The target is elongation factor P--(R)-beta-lysine ligase from Lentisphaerota.

Target sequence: MPNASAKAESSSPSFEHLVSVAKVLPVRAKIASLLRAAFEAAHFIEVETPVGILAPAAEEYIEAPRSEGFFLRTSPELQMKRLLAAGMERIYQLGPCFRMGENGRRHRSEFTLLEFYQAGAGYRELLDFTQSFLLSVCRGLHGDSSFSFNGQKISLEKLEIIPVREAFRRFAGRDADQCAEEDSLFERVLVEKVEPSLPKDRPCVLIDYPVRFGAFARPKASDPTLAERWEMYLGGIELANTYGELIDPAVQRERFRRFAETRRKMKLTEYPEPSAFLEAIDRGIPECAGSALGFDRLVMLLSDHTDIAEISFPLDS

Starting minibinder sequence: MTYYEMLIIELEKQYAELLAEVERKGGDATKDELETLEKSKRVIPKVYFADLRYKRNGDDGPPSRH

The two are predicted to dock like this:
Amino acid sequence: MPNASAKAESSSPSFEHLVSVAKVLPVRAKIASLLRAAFEAAHFIEVETPVGILAPAAEEYIEAPRSEGFFLRTSPELQMKRLLAAGMERIYQLGPCFRMGENGRRHRSEFTLLEFYQAGAGYRELLDFTQSFLLSVCRGLHGDSSFSFNGQKISLEKLEIIPVREAFRRFAGRDADQCAEEDSLFERVLVEKVEPSLPKDRPCVLIDYPVRFGAFARPKASDPTLAERWEMYLGGIELANTYGELIDPAVQRERFRRFAETRRKMKLTEYPEPSAFLEAIDRGIPECAGSALGFDRLVMLLSDHTDIAEISFPLDS
Amino acid sequence: MTYYEMLIIELEKQYAELLAEVERKGGDATKDELETLEKSKRVIPKVYFADLRYKRNGDDGPPSRH
């Protein structure tokens, strides 16, 4: 007689995908719980800012999806910085963010981002905190400061900090500042040579980018040709991106103006002016540092899944 | 095809069309057209390398960044 369980198990591919993901969901929930406990122990307040927003931050090429009369946020950055201007000092948010995907039907435009800000802290303090909460979560989940990912044992205690100048010299034989002066050369060397060469058995932090590649990071006081920026790689995956935040109102307005002009020229969506954020930065955002961490990537790492689809709810109808 | 691949295709198409128009106009090309060509030359590689990272990281969307 035919095996009835074989027929049931060979039903729709999306249901079989859901069964597989369901085995990961308890681990994801535990990671989130441990993460929240670590942030609460460090006196961070969890905040929730709108997912639907009227004026996304202008960026060179990232598109925010639309929903009715709103955009779906690509990051909570502007709204969280408004909370800093309103006097909050240690805030974090774990929640959905969105970006345009191809055709929108077969690719995920939704992801979970951990974003946090600390007034009065520098980007190096956030590096120490990031290692601390990763250790706390890993110990709570695995009982150890080490874990396995993609056949590699990773030790969180062996975190290595590598200045971008040093990384370019060691892994590419190049001068990072010279590369930064040439169109596309810095990015090419970084992506093709430096990033693939980073050790995979420990957190690797690239720190102090040339100021041209500082995004919204402030220039470093001791060397203004560098920006207060670091990125953490874990198991070959870019996990977190952190800035000493740029808070100068004139500089911020010029950055928005330039991005908006680029979007117009590239025929990308033109966004309304983020006037509420501009008011907040005019009133004063305190000196601070901020970080964005890919939560789905963290789940992949700590649960040993190399494809985001293995931990993501299926896109089906 | 990834989001970045689709964007690269569209930006390269726009670039090629604009370049041909600027060459046709010669000295009559506008400042805006010339600046758009220069912007395209800087933006297209950034998207290419974002795509390379996306494919390397195994994500189902663009790389995480705020």

All structures and outcomes here are computed predictions, and none has been tested by experiment.

## Variant 1: position 52

Q: Leu52, in the binder's second helix, rests against target Val191. Is p.Leu52Phe harmful or helpful?

A: Very harmful, by prediction, so the starting design remains the incumbent, the best design so far. The variant cannot be placed reliably on the target. Both side chains are hydrophobic, which suggests that the larger, stiffer ring fits poorly beside Val191.

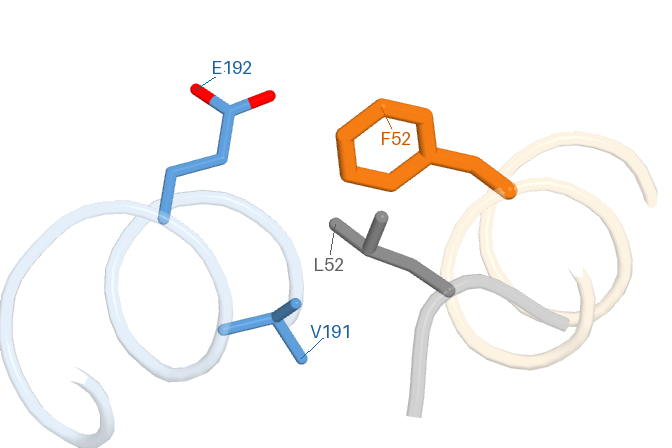
The site of p.Leu52Phe, with the old side chain in gray, the new one in orange and target Val191 and Glu192 in blue. In every panel, a dashed line is a polar contact in that particular model; some don't hold up in repeat predictions, and the text doesn't count them.

## Variant 2: positions 39 and 53

Q: In the second helix, binder Lys39 hydrogen-bonds to target Thr262, while binder Arg53 touches target Val191 and forms a salt bridge with Glu195. Which way does affinity move with p.Lys39Arg plus p.Arg53His?

A: Sharply downward, as predicted here, and the incumbent stays. No dependable pose emerges. Histidine, shorter and mostly neutral, probably cannot keep the salt bridge, but neither mutation can be blamed separately.

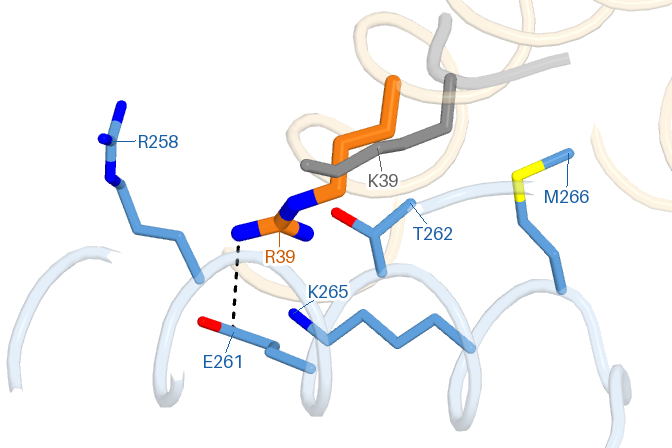
The site of p.Lys39Arg, with target Arg258, Glu261, Thr262, Lys265 and Met266.

## Variant 3: position 14

Q: Gln14, in the binder's first helix, lies against target Lys267. Quick question: does p.Gln14Lys improve binding?

A: No, predicted binding is far worse, and the mutation is dropped. The binder's placement becomes uncertain. A likely cause is repulsion, since a positive side chain replaces a neutral one beside a target lysine.

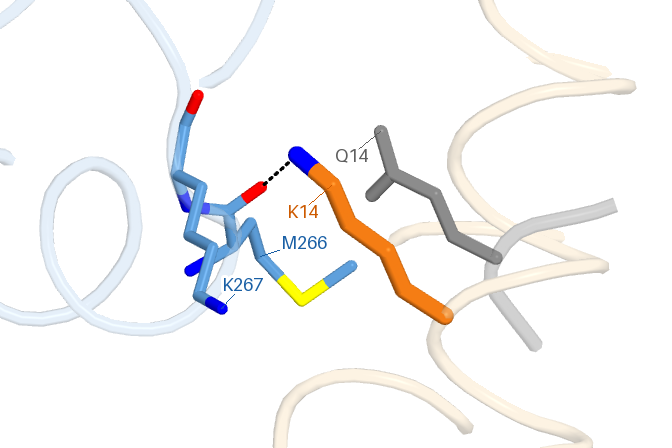
The site of p.Gln14Lys, with target Met266 and Lys267.

## Variant 4: position 59

Q: Asp59, in the binder's C-terminal loop, forms a salt bridge with target Arg297. True or false: p.Asp59Pro would cost some binding.

A: False; predicted binding is about the same, and the incumbent stays. Pro59 leans on target Ile308, and the backbone of binder Asp60 now hydrogen-bonds to Arg297. These contacts may make up for the missing salt bridge.

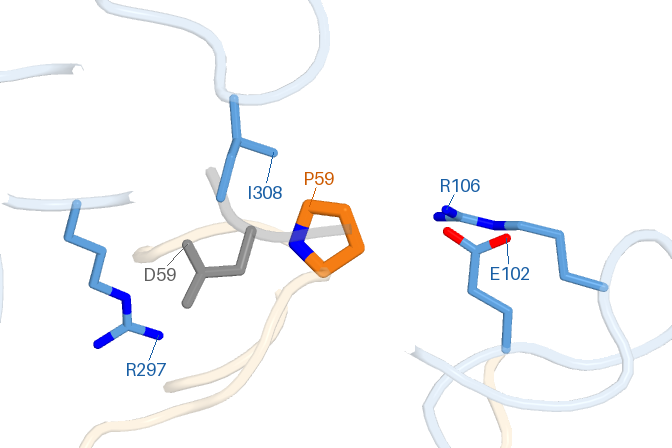
The site of p.Asp59Pro, with target Glu102, Arg106, Arg297 and Ile308.

## Variant 5: position 65

Q: Near the end of that loop, binder Arg65 sits against target Tyr243. Is p.Arg65Met harmful or helpful?

A: Harmful, with a large predicted loss, so Arg65 is kept. There is no trustworthy pose to inspect. Methionine can also pack against a ring, so the site probably needs arginine's charge or hydrogen-bond donors as well as its length.

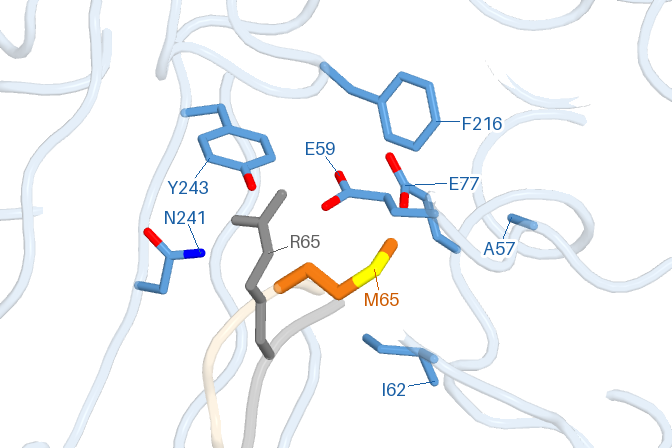
The site of p.Arg65Met, with target residues including Glu59, Glu77, Phe216 and Tyr243.

## Variant 6: position 61

Q: Gly61, in the binder's loop, only grazes target Arg99. In which direction does affinity move with p.Gly61Pro?

A: Upward, by prediction, and this variant becomes the incumbent. Pro61 packs against target Phe111, and its backbone hydrogen-bonds to target Arg297. Binder Asn57 and the Asp60 backbone also bond to Arg297, while binder Asp59 loses its salt bridge and Asp60 comes near the like-charged target Asp296. Proline plausibly helps by adding hydrophobic surface and stiffening a flexible loop.

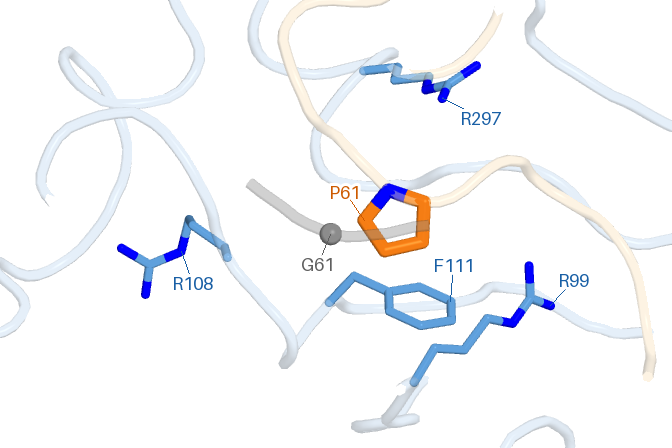
The site of p.Gly61Pro, with the old binder laid onto the new pose beside target Arg99, Arg108, Phe111 and Arg297.

## Variant 7: position 32

Q: Early in the second helix, binder Asp32 forms salt bridges with target Arg264 and Lys265. Does p.Asp32Gln make the binder bind better?

A: No, it is predicted to bind far worse, and Asp32 stays. No clear bound arrangement is found. Neutral glutamine cannot form salt bridges, so this positive patch on the target appears to need an acidic partner.

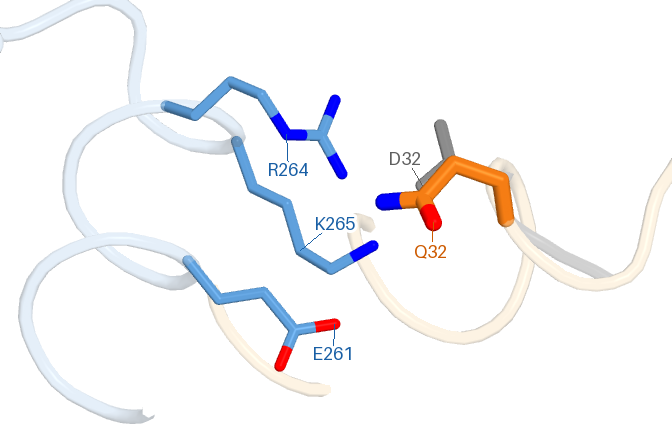
The site of p.Asp32Gln, with the variant laid onto the earlier design's pose beside target Glu261, Arg264 and Lys265.

## Variant 8: positions 53 and 56

Q: Binder Arg53 now touches target Val191 and pairs with Glu195, Glu231 and Glu238. Binder Arg56 also pairs with Glu195, contacts target Val191 and Pro196, and hydrogen-bonds to the Val191 backbone. True or false: p.Arg53Val plus p.Arg56Lys would cost binding.

A: True; the predicted loss is large, and the incumbent holds. The complex cannot be modelled with confidence. Valine lacks the charge and reach to engage the glutamates, and lysine offers fewer ways to hydrogen-bond than arginine. Either change, or both, could be responsible.

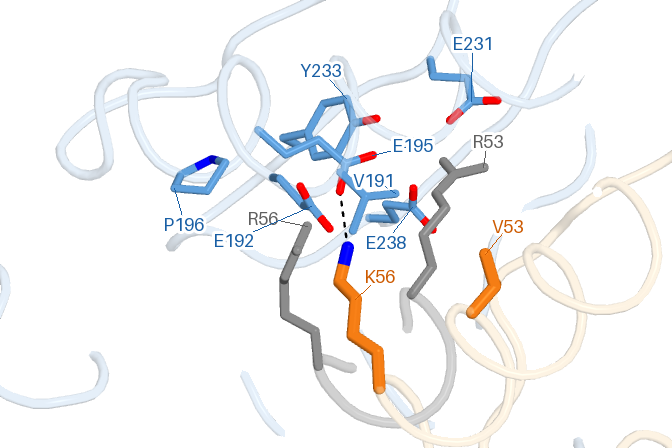
The sites of p.Arg53Val and p.Arg56Lys, with target residues including Val191, Glu195, Pro196, Glu231 and Glu238.

## Variant 9: position 59

Q: With Pro61 in place, binder Asp59 has no lasting contact with the target. Is p.Asp59Asn harmful or helpful?

A: Helpful, according to the prediction, and it joins the incumbent. Asn59 hydrogen-bonds to target Asp307, and the backbones of binder Gly58 and target Ile308 bond to each other, although binder Tyr4 loses contact with target Tyr61. Swapping a negative charge for a similarly sized hydrogen-bond donor probably lets the loop settle beside Asp307.

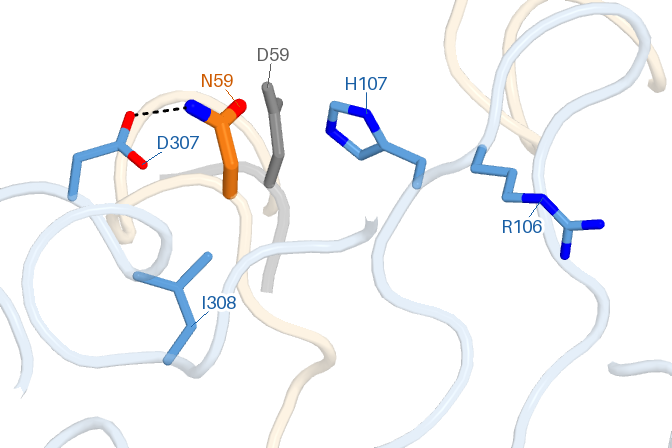
The site of p.Asp59Asn, with target Arg106, His107, Asp307 and Ile308.

## Variant 10: positions 38 and 54

Q: In the second helix, binder Glu38 lies near the like-charged target Asp183, and binder Tyr54 has no consistent target partner. Where does affinity go with p.Glu38Tyr plus p.Tyr54Gln?

A: Far downward, as computed, so neither is kept. Tyr38 finds no stable contact, and Gln54 merely brushes target His107. Binder Lys39 and Val43 lose their packing against target Met266, which may contribute, but contacts at the mutated positions do not explain the drop.

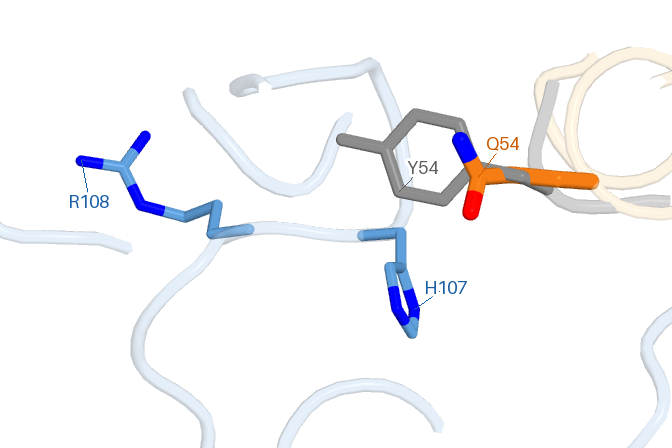
The site of p.Tyr54Gln, with target His107 and Arg108.

## Variant 11: position 49

Q: Phe49, in the binder's second helix, lies along a target helix at Glu187, Arg188, Val191 and Glu192. Quick question: does p.Phe49Trp improve binding?

A: No, predicted binding is worse, and Phe49 stays. Trp49 touches the same residues, while binder Met6 loses contact with target Glu102. The larger ring gains no new partner and may nudge the binder out of position.

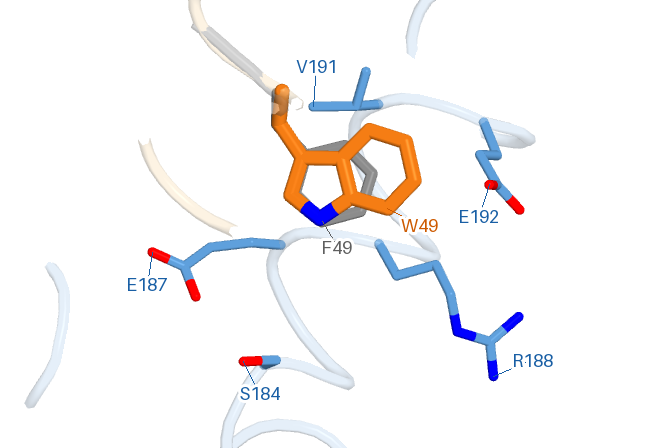
The site of p.Phe49Trp, with target Ser184, Glu187, Arg188, Val191 and Glu192.

## Variant 12: position 53

Q: In the incumbent, binder Arg53 rests on target Val191 and forms a salt bridge with Glu195. True or false: p.Arg53Pro would cost binding.

A: True; much of the predicted binding is lost, and Arg53 is retained. The variant has no reliable pose. Proline removes the charge and tends to break helices, so the damage may involve the binder's fold as well as its contacts.

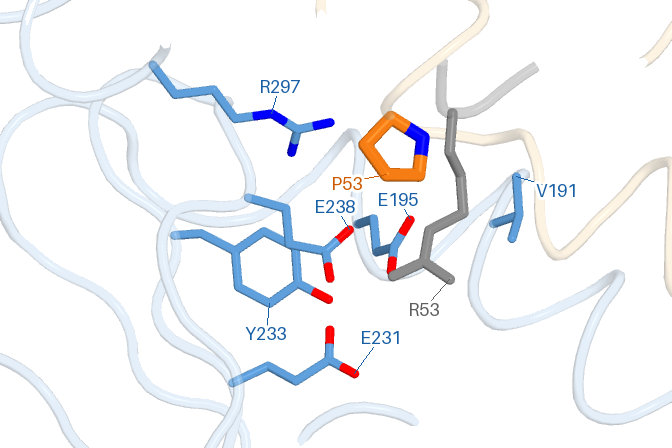
The site of p.Arg53Pro, with the variant laid onto the earlier design's pose beside target residues including Val191, Glu195, Glu231 and Glu238.

## Variant 13: position 39

Q: Binder Lys39 now contacts target Thr262 and Met266, close to the target's positive Arg258. Which way does affinity move with p.Lys39Glu?

A: Upward, in the prediction, making this the incumbent. Glu39 forms a salt bridge with Arg258, hydrogen-bonds to Thr262 and packs against target Thr262, Lys265 and Met266. Turning repulsion into attraction is the likely benefit, even though binder Asp32 gives up its bridge to Lys265.

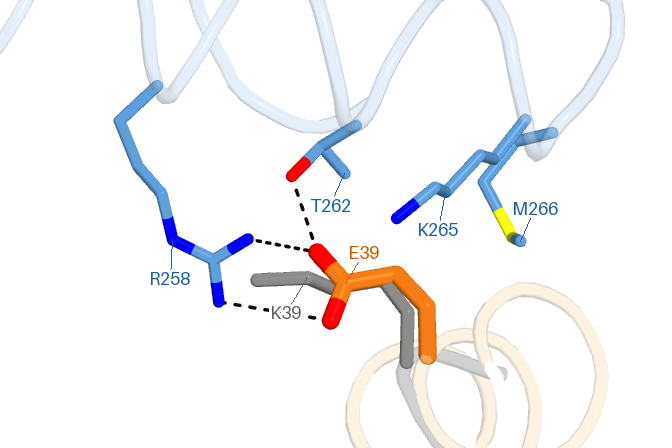
The site of p.Lys39Glu, with target Arg258, Thr262, Lys265 and Met266.

## Variant 14: position 35

Q: Glu35, in the binder's second helix, forms a salt bridge with target Lys265. Is p.Glu35Asp harmful or helpful?

A: Neither, apparently; predicted binding hardly changes, and the incumbent keeps Glu35. The shorter Asp35 scarcely reaches Lys265. This bridge may be dispensable as long as negative charge remains nearby.

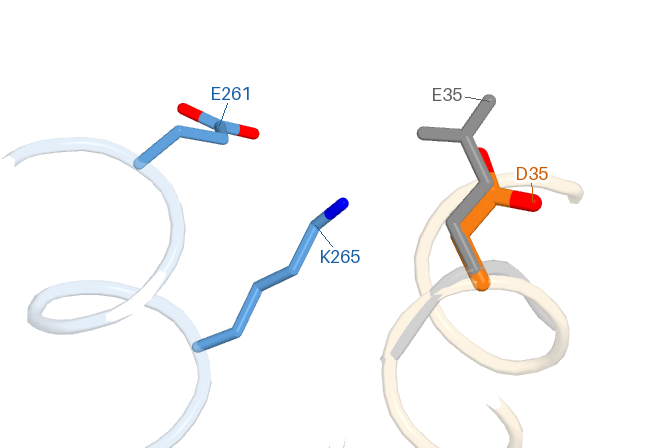
The site of p.Glu35Asp, with target Glu261 and Lys265.

## Variant 15: positions 10 and 60

Q: Glu10, in the binder's first helix, makes no persistent target contact. In the loop, binder Asp60 touches target Ile308 and holds Arg297 by a salt bridge and a backbone hydrogen bond, but lies near target Asp296. Do p.Glu10Arg and p.Asp60Ala together improve binding?

A: Yes, predicted binding goes up, and both are carried forward. Ala60 keeps the backbone bond and the packing against Arg297 and Ile308. Arg10 only skims target Lys267 and Leu268, while binder Gln14 gains a hydrogen bond to the backbone of target Met266. Relief of repulsion from Asp296 may outweigh the lost salt bridge, but neither mutation is tested alone.

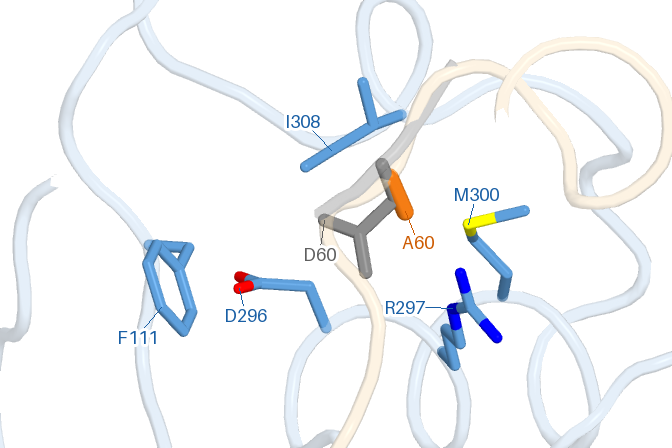
The site of p.Asp60Ala, with target Phe111, Asp296, Arg297, Met300 and Ile308.

## What the predictions favor

The best design overall is variant 15, which carries p.Glu10Arg, p.Lys39Glu, p.Asp59Asn, p.Asp60Ala and p.Gly61Pro. It is predicted to bind far better than the start, with a confidently modelled interface.

Final sequence: MTYYEMLIIRLEKQYAELLAEVERKGGDATKDELETLEESKRVIPKVYFADLRYKRNGNAPPPSRH

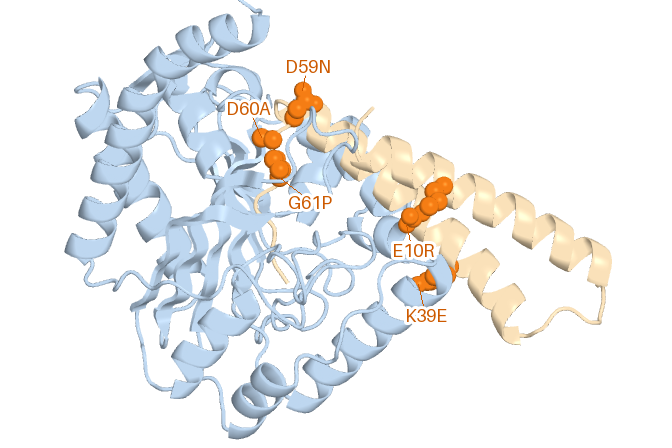
The whole final complex, with the target in pale blue, the binder in pale orange and side chains that differ from the start as orange spheres.

Facing the target's basic stretch from Arg258 to Lys267, the predictions favor acidic side chains at binder positions 32 and 39, and accept either acid at 35. In the final complex, binder Glu39 keeps its bond to target Thr262, though its bridge to Arg258 is no longer seen. Binder Leu11, Ser40 and Val43 pack around target Met266.

Along the target helix bearing Val191 and Glu195, they favor the hydrophobic binder residues Phe49 and Leu52, followed by the long, positive Arg53 and Arg56.

In the binder's loop, they favor a neutral hydrogen-bond donor at 59 and proline at 61, with alanine apparently sufficient at 60, where the backbone holds target Arg297. Position 65 suits arginine, which in the final complex lies against target Tyr243 and forms salt bridges with Glu77 and Glu245.

The predictions argue against positive charge at binder positions 14 and 39, loss of charge at 32 or 65, bulkier side chains at 49 or 52, and proline at 53 within the helix.